# Side-chain choices for a minibinder against a GIY-YIG domain-containing protein

The target was a GIY-YIG domain-containing protein from Actinomycetes.

Target sequence, possibly a single domain of the protein: MTGYTYILRCSDGTFYAGSTKYLEDRLEAHQQGLGSNYTTNRRPVELIWSAEFERIDEAFALEKQIQGWSHAKRLAFIEGGFDAIKGWSARERALRSSTSA

Starting minibinder sequence: NKIKKKVKKAKKKAKKAKKMAKSPSKKSLAFLEDTIDSFYSIIVLMADDGQSKKELDNELQDYIDELKFVKGKVKKELKKRAKAAQ

All structures, gains, losses and neutral effects described here were computed rather than measured.

## The binder's loop and third helix

Step 1 made p.Ser52Tyr in the loop between the binder's second and third helices, where serine hydrogen-bonded to target Lys21. With tyrosine installed, the design was predicted to be an equivalent binder. The ring lay against target Lys21 and Tyr22, but binder Asp57 lost its contact with that tyrosine, so the gain and loss may have cancelled. The starting design remained the running best.

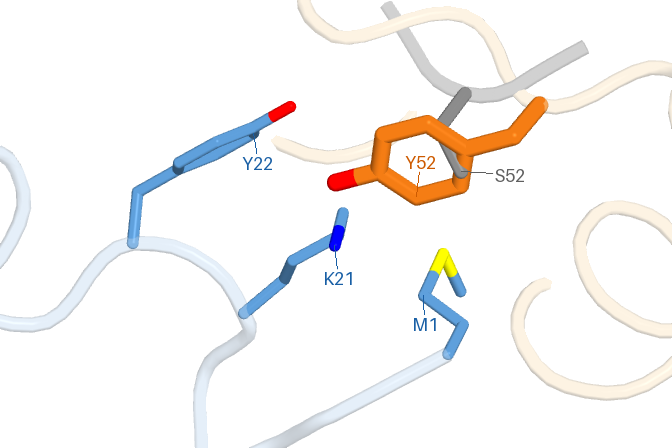
The p.Ser52Tyr mutation, with the old side chain in gray, the new one in orange, and target Met1, Lys21 and Tyr22 in blue. Each close-up shows one of several predicted models, with close polar atoms joined by dashes; only those that persist from model to model count as bonds in the text.

Step 2 made p.Gln61Asp in the third helix. Glutamine hydrogen-bonded to the backbone of target Ser19 and rested against target Thr20 and Arg26, with a backbone hydrogen bond to the latter. In the model, the mutation seemed unfavorable to binding, and it was dropped. No reliable pose emerged, but a shorter, charged side chain may have been costly to bury there.

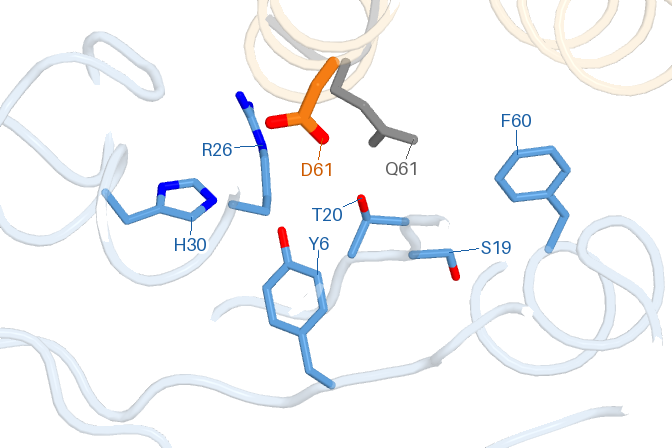
The p.Gln61Asp variant laid onto the earlier pose, near target Ser19, Thr20 and Arg26.

Step 3 combined p.Asp65Pro and p.Glu66Phe farther along that helix. Aspartate hydrogen-bonded to target Tyr16 and His30 and formed a salt bridge with target Arg26, while glutamate hydrogen-bonded to target Asn37. Should both mutations be made, the prediction ran, recognition would deteriorate, so neither was kept. The variant could not be placed with confidence. Proline lacks the amide hydrogen that a helix relies on, which made it a plausible cause, although the two effects were not separated.

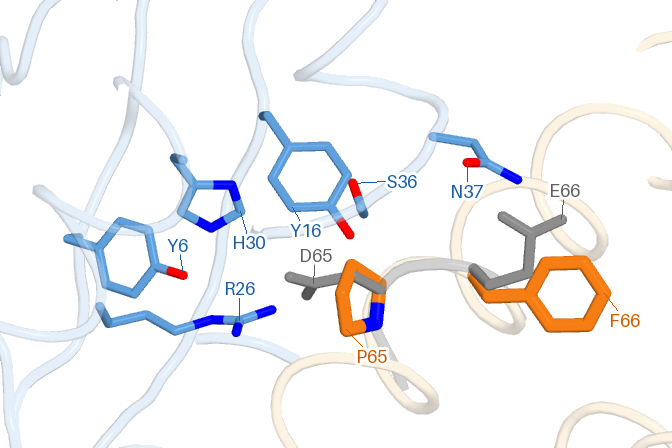
The p.Asp65Pro and p.Glu66Phe variant laid onto the earlier pose, near target Tyr16, Arg26, His30 and Asn37.

## Around target Glu63

Step 4 made p.Tyr40Arg in the second helix, where tyrosine leaned on target Phe60 and hydrogen-bonded to target Glu63. Introducing arginine brought a large improvement in predicted binding, and this variant became the running best. Arg40 lay against target Phe60 and Lys64 and formed a salt bridge with Glu63. Elsewhere, binder Ile43 reached target Ile56, and binder Lys68 lost contact with target Gln67. Arginine probably suited the site because its long stem could cover a ring while its tip paired with an acid, outweighing the nearby positive charge of target Lys64.

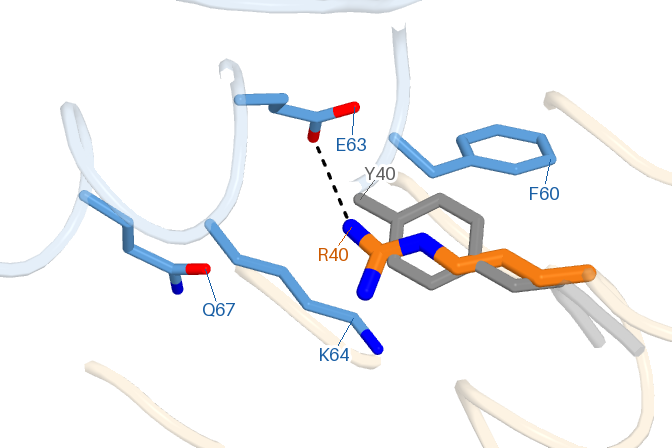
The p.Tyr40Arg mutation beside target Phe60, Glu63, Lys64 and Gln67.

Step 5 made p.Lys68Tyr in the third helix. Lysine also formed a salt bridge with target Glu63, and it hydrogen-bonded to the backbone of target Ala17. With tyrosine in place, the design was modelled as an inferior binder and set aside. The ring touched target Gln67, which apparently did not make up for the lost polar interactions.

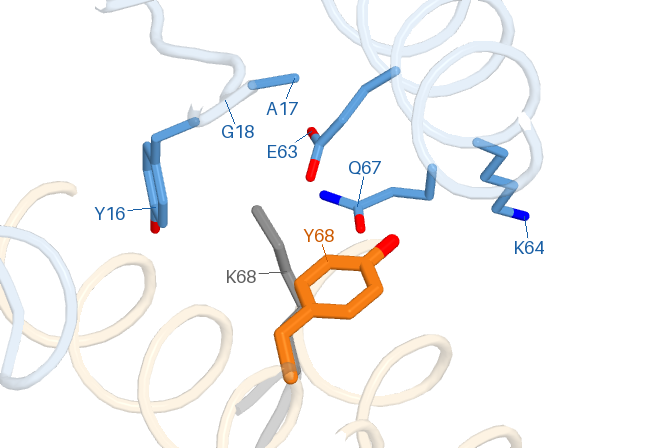
The p.Lys68Tyr mutation beside target Ala17, Glu63 and Gln67.

## The loop beside target Lys21

Step 6 made p.Ser52Asp at the loop serine, which in the running best only grazed target Lys21 and Tyr22. The mutation seemed inconsequential for predicted binding and was not retained. Aspartate nevertheless touched target Met1, formed a salt bridge with target Lys21 and hydrogen-bonded to target Tyr22. These interactions may have only repaid the cost of displacing water.

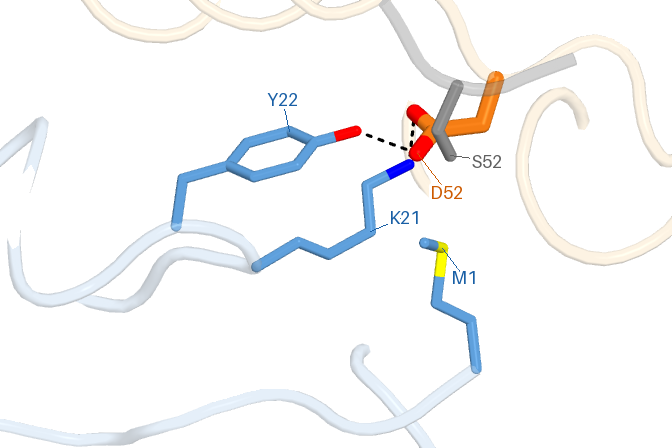
The p.Ser52Asp mutation beside target Met1, Lys21 and Tyr22.

Step 7 replaced the same lightly engaged serine with a longer acid, p.Ser52Glu. Were this mutation made, recognition was expected to continue essentially unaltered, so serine stayed. Glutamate likewise paired with target Lys21 and hydrogen-bonded to target Tyr22. The similar results for a ring and both acids suggested that this position contributed little, however attractive its contacts looked.

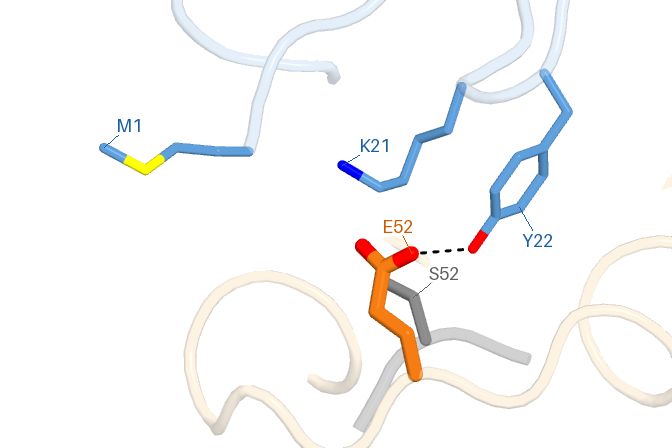
The p.Ser52Glu mutation beside target Met1, Lys21 and Tyr22.

## The helices facing target Arg26 and Phe60

Step 8 made p.Asp65Ile. In the running best, this aspartate hydrogen-bonded to target Tyr16, paired with target Arg26 and touched target Ser36. Introducing isoleucine produced a steep decline in computed binding, and it was rejected. There was no trustworthy pose to inspect, but a branched hydrocarbon probably fitted poorly among polar groups to which it could offer no hydrogen bond.

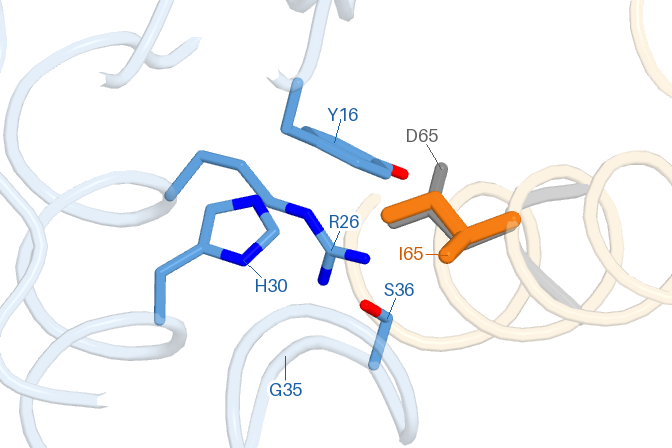
The p.Asp65Ile variant laid onto the earlier pose, near target Tyr16, Arg26 and Ser36.

Step 9 paired p.Ile43Leu in the second helix with p.Phe69Tyr in the third. Isoleucine sat against target Ile56 and Phe60, and phenylalanine against target Tyr38. With both installed, the design was predicted to bind about equally well, leaving the running best unchanged. Leu43 kept only the Phe60 contact, Tyr69 met target Asn37 and Tyr38, and binder Glu66 gained a hydrogen bond to that asparagine. These conservative exchanges may have roughly balanced.

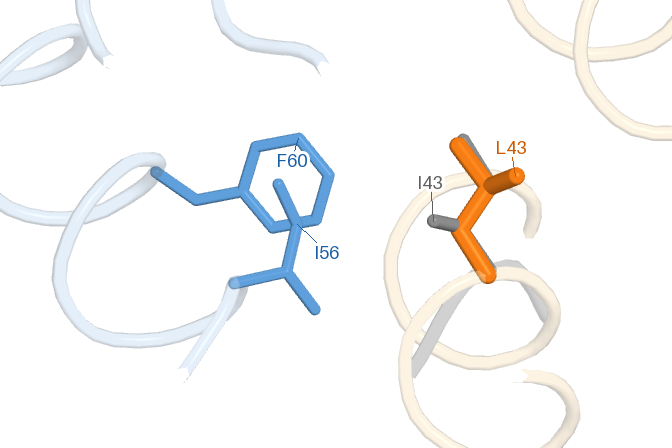
The p.Ile43Leu mutation beside target Ile56 and Phe60.

Step 10 combined p.Asp37Ser in the second helix with p.Asp62Lys in the third. The aspartates formed salt bridges with target Lys64 and Arg26, respectively. Should both be replaced, the model indicated, recognition would deteriorate sharply, and the pair was discarded. No dependable pose was found. Losing the bridges and putting a positive charge near target Arg26 offered a likely explanation, though neither mutation could be blamed individually.

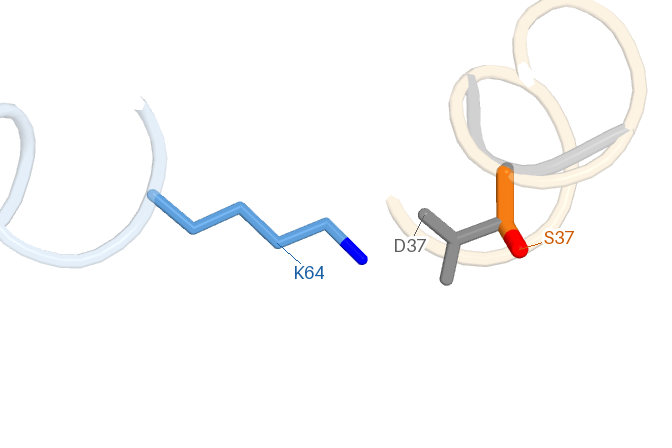
The p.Asp37Ser mutation near target Lys64, with the variant laid onto the earlier pose.

Step 11 made p.Gln61Phe, replacing the glutamine that still hydrogen-bonded to the backbone of target Ser19 and contacted target Arg26. Placed in the running best, phenylalanine seemed favorable to predicted binding, and it was carried forward. Its ring settled among target Ser19, Thr20, Lys21 and Phe60. Binder Asp57 also gained a salt bridge with target Lys21 and a hydrogen bond to target Tyr22. Together with the aspartate result, this suggested that filling the space with nonpolar bulk mattered more than polar bonding.

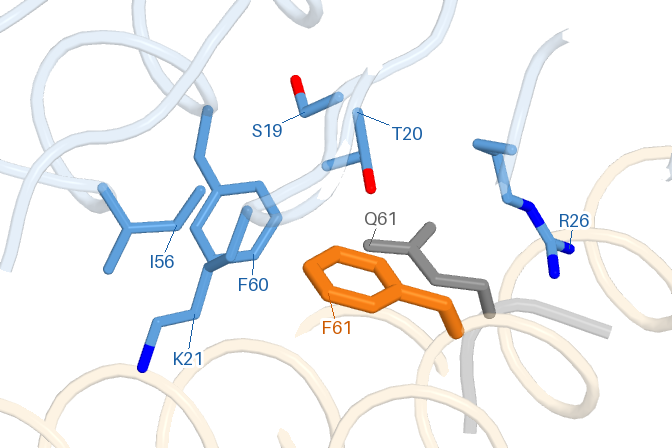
The p.Gln61Phe mutation among target Ser19, Thr20, Lys21, Arg26 and Phe60.

Step 12 made p.Asp65Ser, removing the carboxylate that engaged target Tyr16 and Arg26. Introducing serine gave no clear shift in computed binding, so aspartate stayed. Ser65 hydrogen-bonded to the backbone of target Gly35 and touched target Ser36, while binder Ala47 reached target Met1. Set against the isoleucine result, this implied that the position needed a small polar group more than a charge.

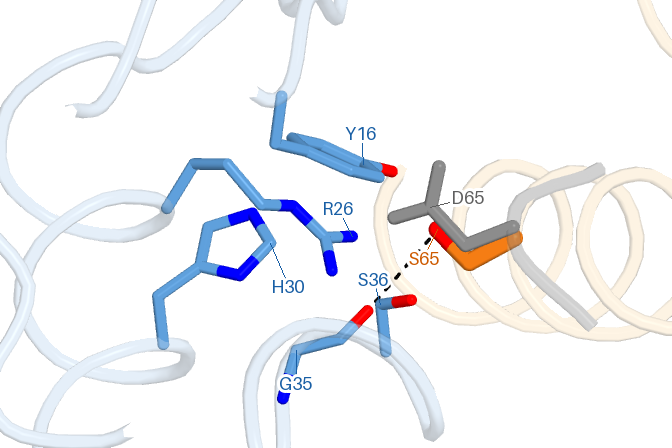
The p.Asp65Ser mutation beside target Tyr16, Arg26, Gly35 and Ser36.

Step 13 combined p.Arg40Trp and p.Phe69Ile. Arginine lay along target Phe60 and Lys64 and paired with target Glu63, while phenylalanine now touched target Asn37 and Tyr38. With both mutations installed, the design was predicted to be a far inferior binder and was dropped. Its placement was too uncertain to read contacts from. The lost salt bridge, tryptophan's bulk or the missing ring at binder position 69 could each have contributed.

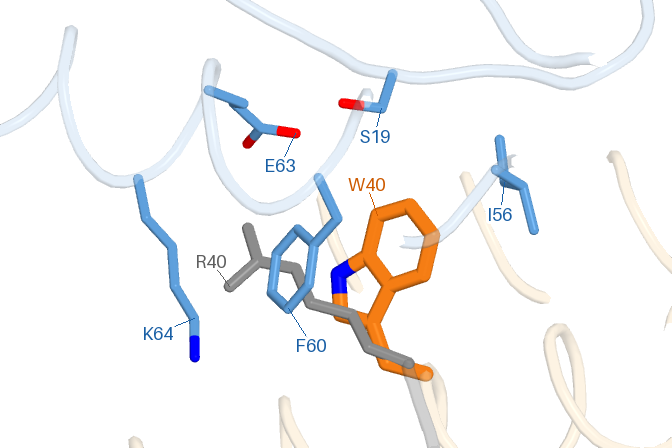
The p.Arg40Trp mutation near target Phe60, Glu63 and Lys64, with the variant laid onto the earlier pose.

Step 14 made p.Arg40Ile alone, again replacing the arginine that spanned target Phe60, Glu63 and Lys64. The mutation appeared unfavorable to modelled binding, so arginine was retained. Ile40 touched only Phe60. Binder Asp37 lost its salt bridge with target Lys64, and binder Val44 lost contact with Phe60. Binder Ile64 gained contact with that ring and binder Ile43 gained a backbone hydrogen bond to target Lys21, but these apparently could not replace the charge pairing.

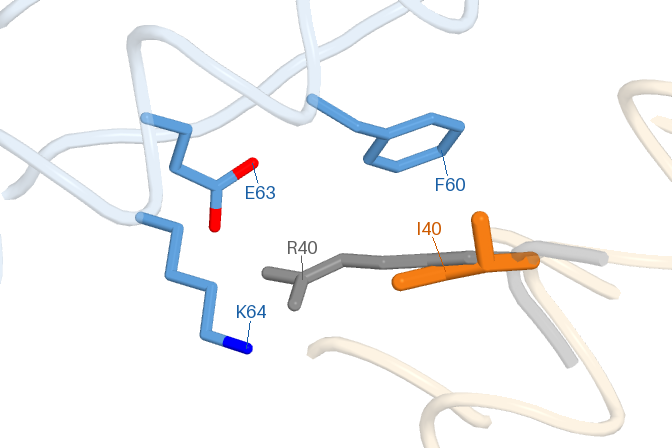
The p.Arg40Ile mutation beside target Phe60, Glu63 and Lys64.

## Around target Tyr22, Ile56 and Tyr38

Step 15 made p.Lys54Arg early in the third helix, where lysine rested on target Tyr22 and formed a salt bridge with target Asp25. Were this mutation made, recognition was predicted to improve, and the variant became the running best. Arginine kept the same partners, while binder Asn58 gained a hydrogen bond to target Asp25 and binder Phe61 reached target Arg26. The broad, flat guanidinium group may have seated the helix better, though its own contacts did not explain the gain.

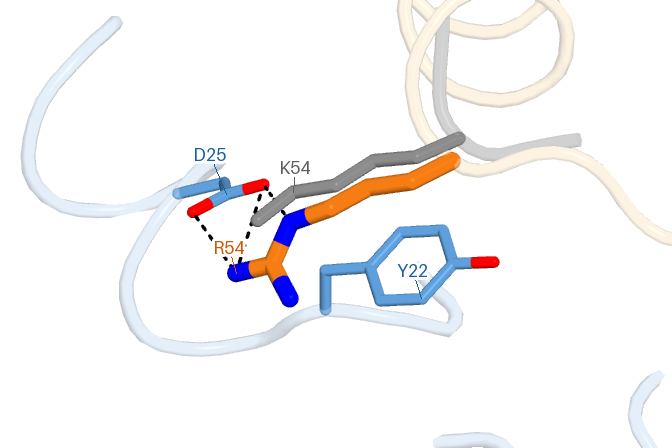
The p.Lys54Arg mutation beside target Tyr22 and Asp25.

Step 16 applied p.Ile43Leu and p.Phe69Tyr again, this time to the updated running best. Isoleucine touched target Ile56 and Phe60, and phenylalanine touched target Asn37 and Tyr38. Introducing the pair gave an improvement in predicted binding, and both mutations were kept. Tyr69 retained the same partners. Leu43 stayed on target Phe60 but exchanged Ile56 for target Lys21, with which it also made a backbone hydrogen bond. Because the pair had been neutral in step 9, its benefit may have depended on binder Phe61 or Arg54, and neither mutation could be credited alone.

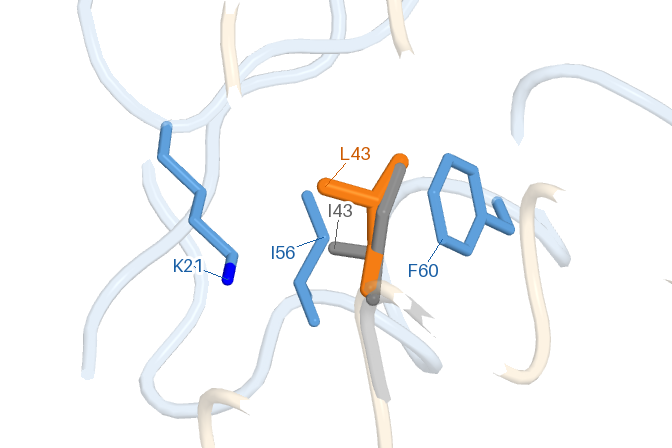
The p.Ile43Leu mutation beside target Lys21, Ile56 and Phe60.

## The interface as a whole

The best design overall carried p.Tyr40Arg, p.Ile43Leu, p.Lys54Arg, p.Gln61Phe and p.Phe69Tyr. It was predicted to bind far better than the starting design, and its interface was modelled with confidence.

Final minibinder sequence: NKIKKKVKKAKKKAKKAKKMAKSPSKKSLAFLEDTIDSFRSILVLMADDGQSKRELDNELFDYIDELKYVKGKVKKELKKRAKAAQ

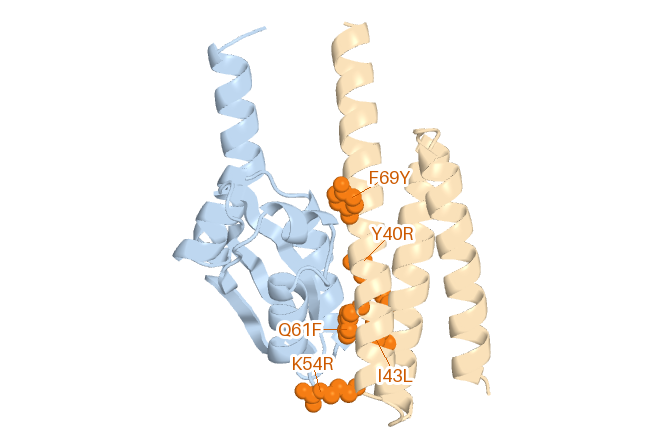
The whole final complex, with the target in pale blue, the binder in pale orange and the side chains that differ from the start as orange spheres.

The predictions favored a binder that covered target Phe60 and matched the charges around it. At binder position 61, an aromatic ring did better than an amide or an acid, and binder Leu43 and Val44 supplied further nonpolar contact. Arginine was preferred at binder position 40, facing target Glu63, and at position 54, facing target Asp25. Binder Lys68 also paired with Glu63. Binder aspartates 37, 48, 57 and 62 met target Lys64, Arg55, Lys21 and Arg26, respectively, although none was tested alone.

Binder position 65 suited a small hydrogen-bonding side chain, either aspartate or serine. Position 69 accommodated phenylalanine or tyrosine against target Tyr38, and loop position 52 was indifferent to the replacements tried.

The predictions argued against isoleucine at binder position 40 or 65, aspartate at 61 and tyrosine at 68. On the less direct evidence of paired mutations, they also discouraged putting proline within the third helix, removing the acids at 37 and 62 together, and combining tryptophan at 40 with isoleucine at 69.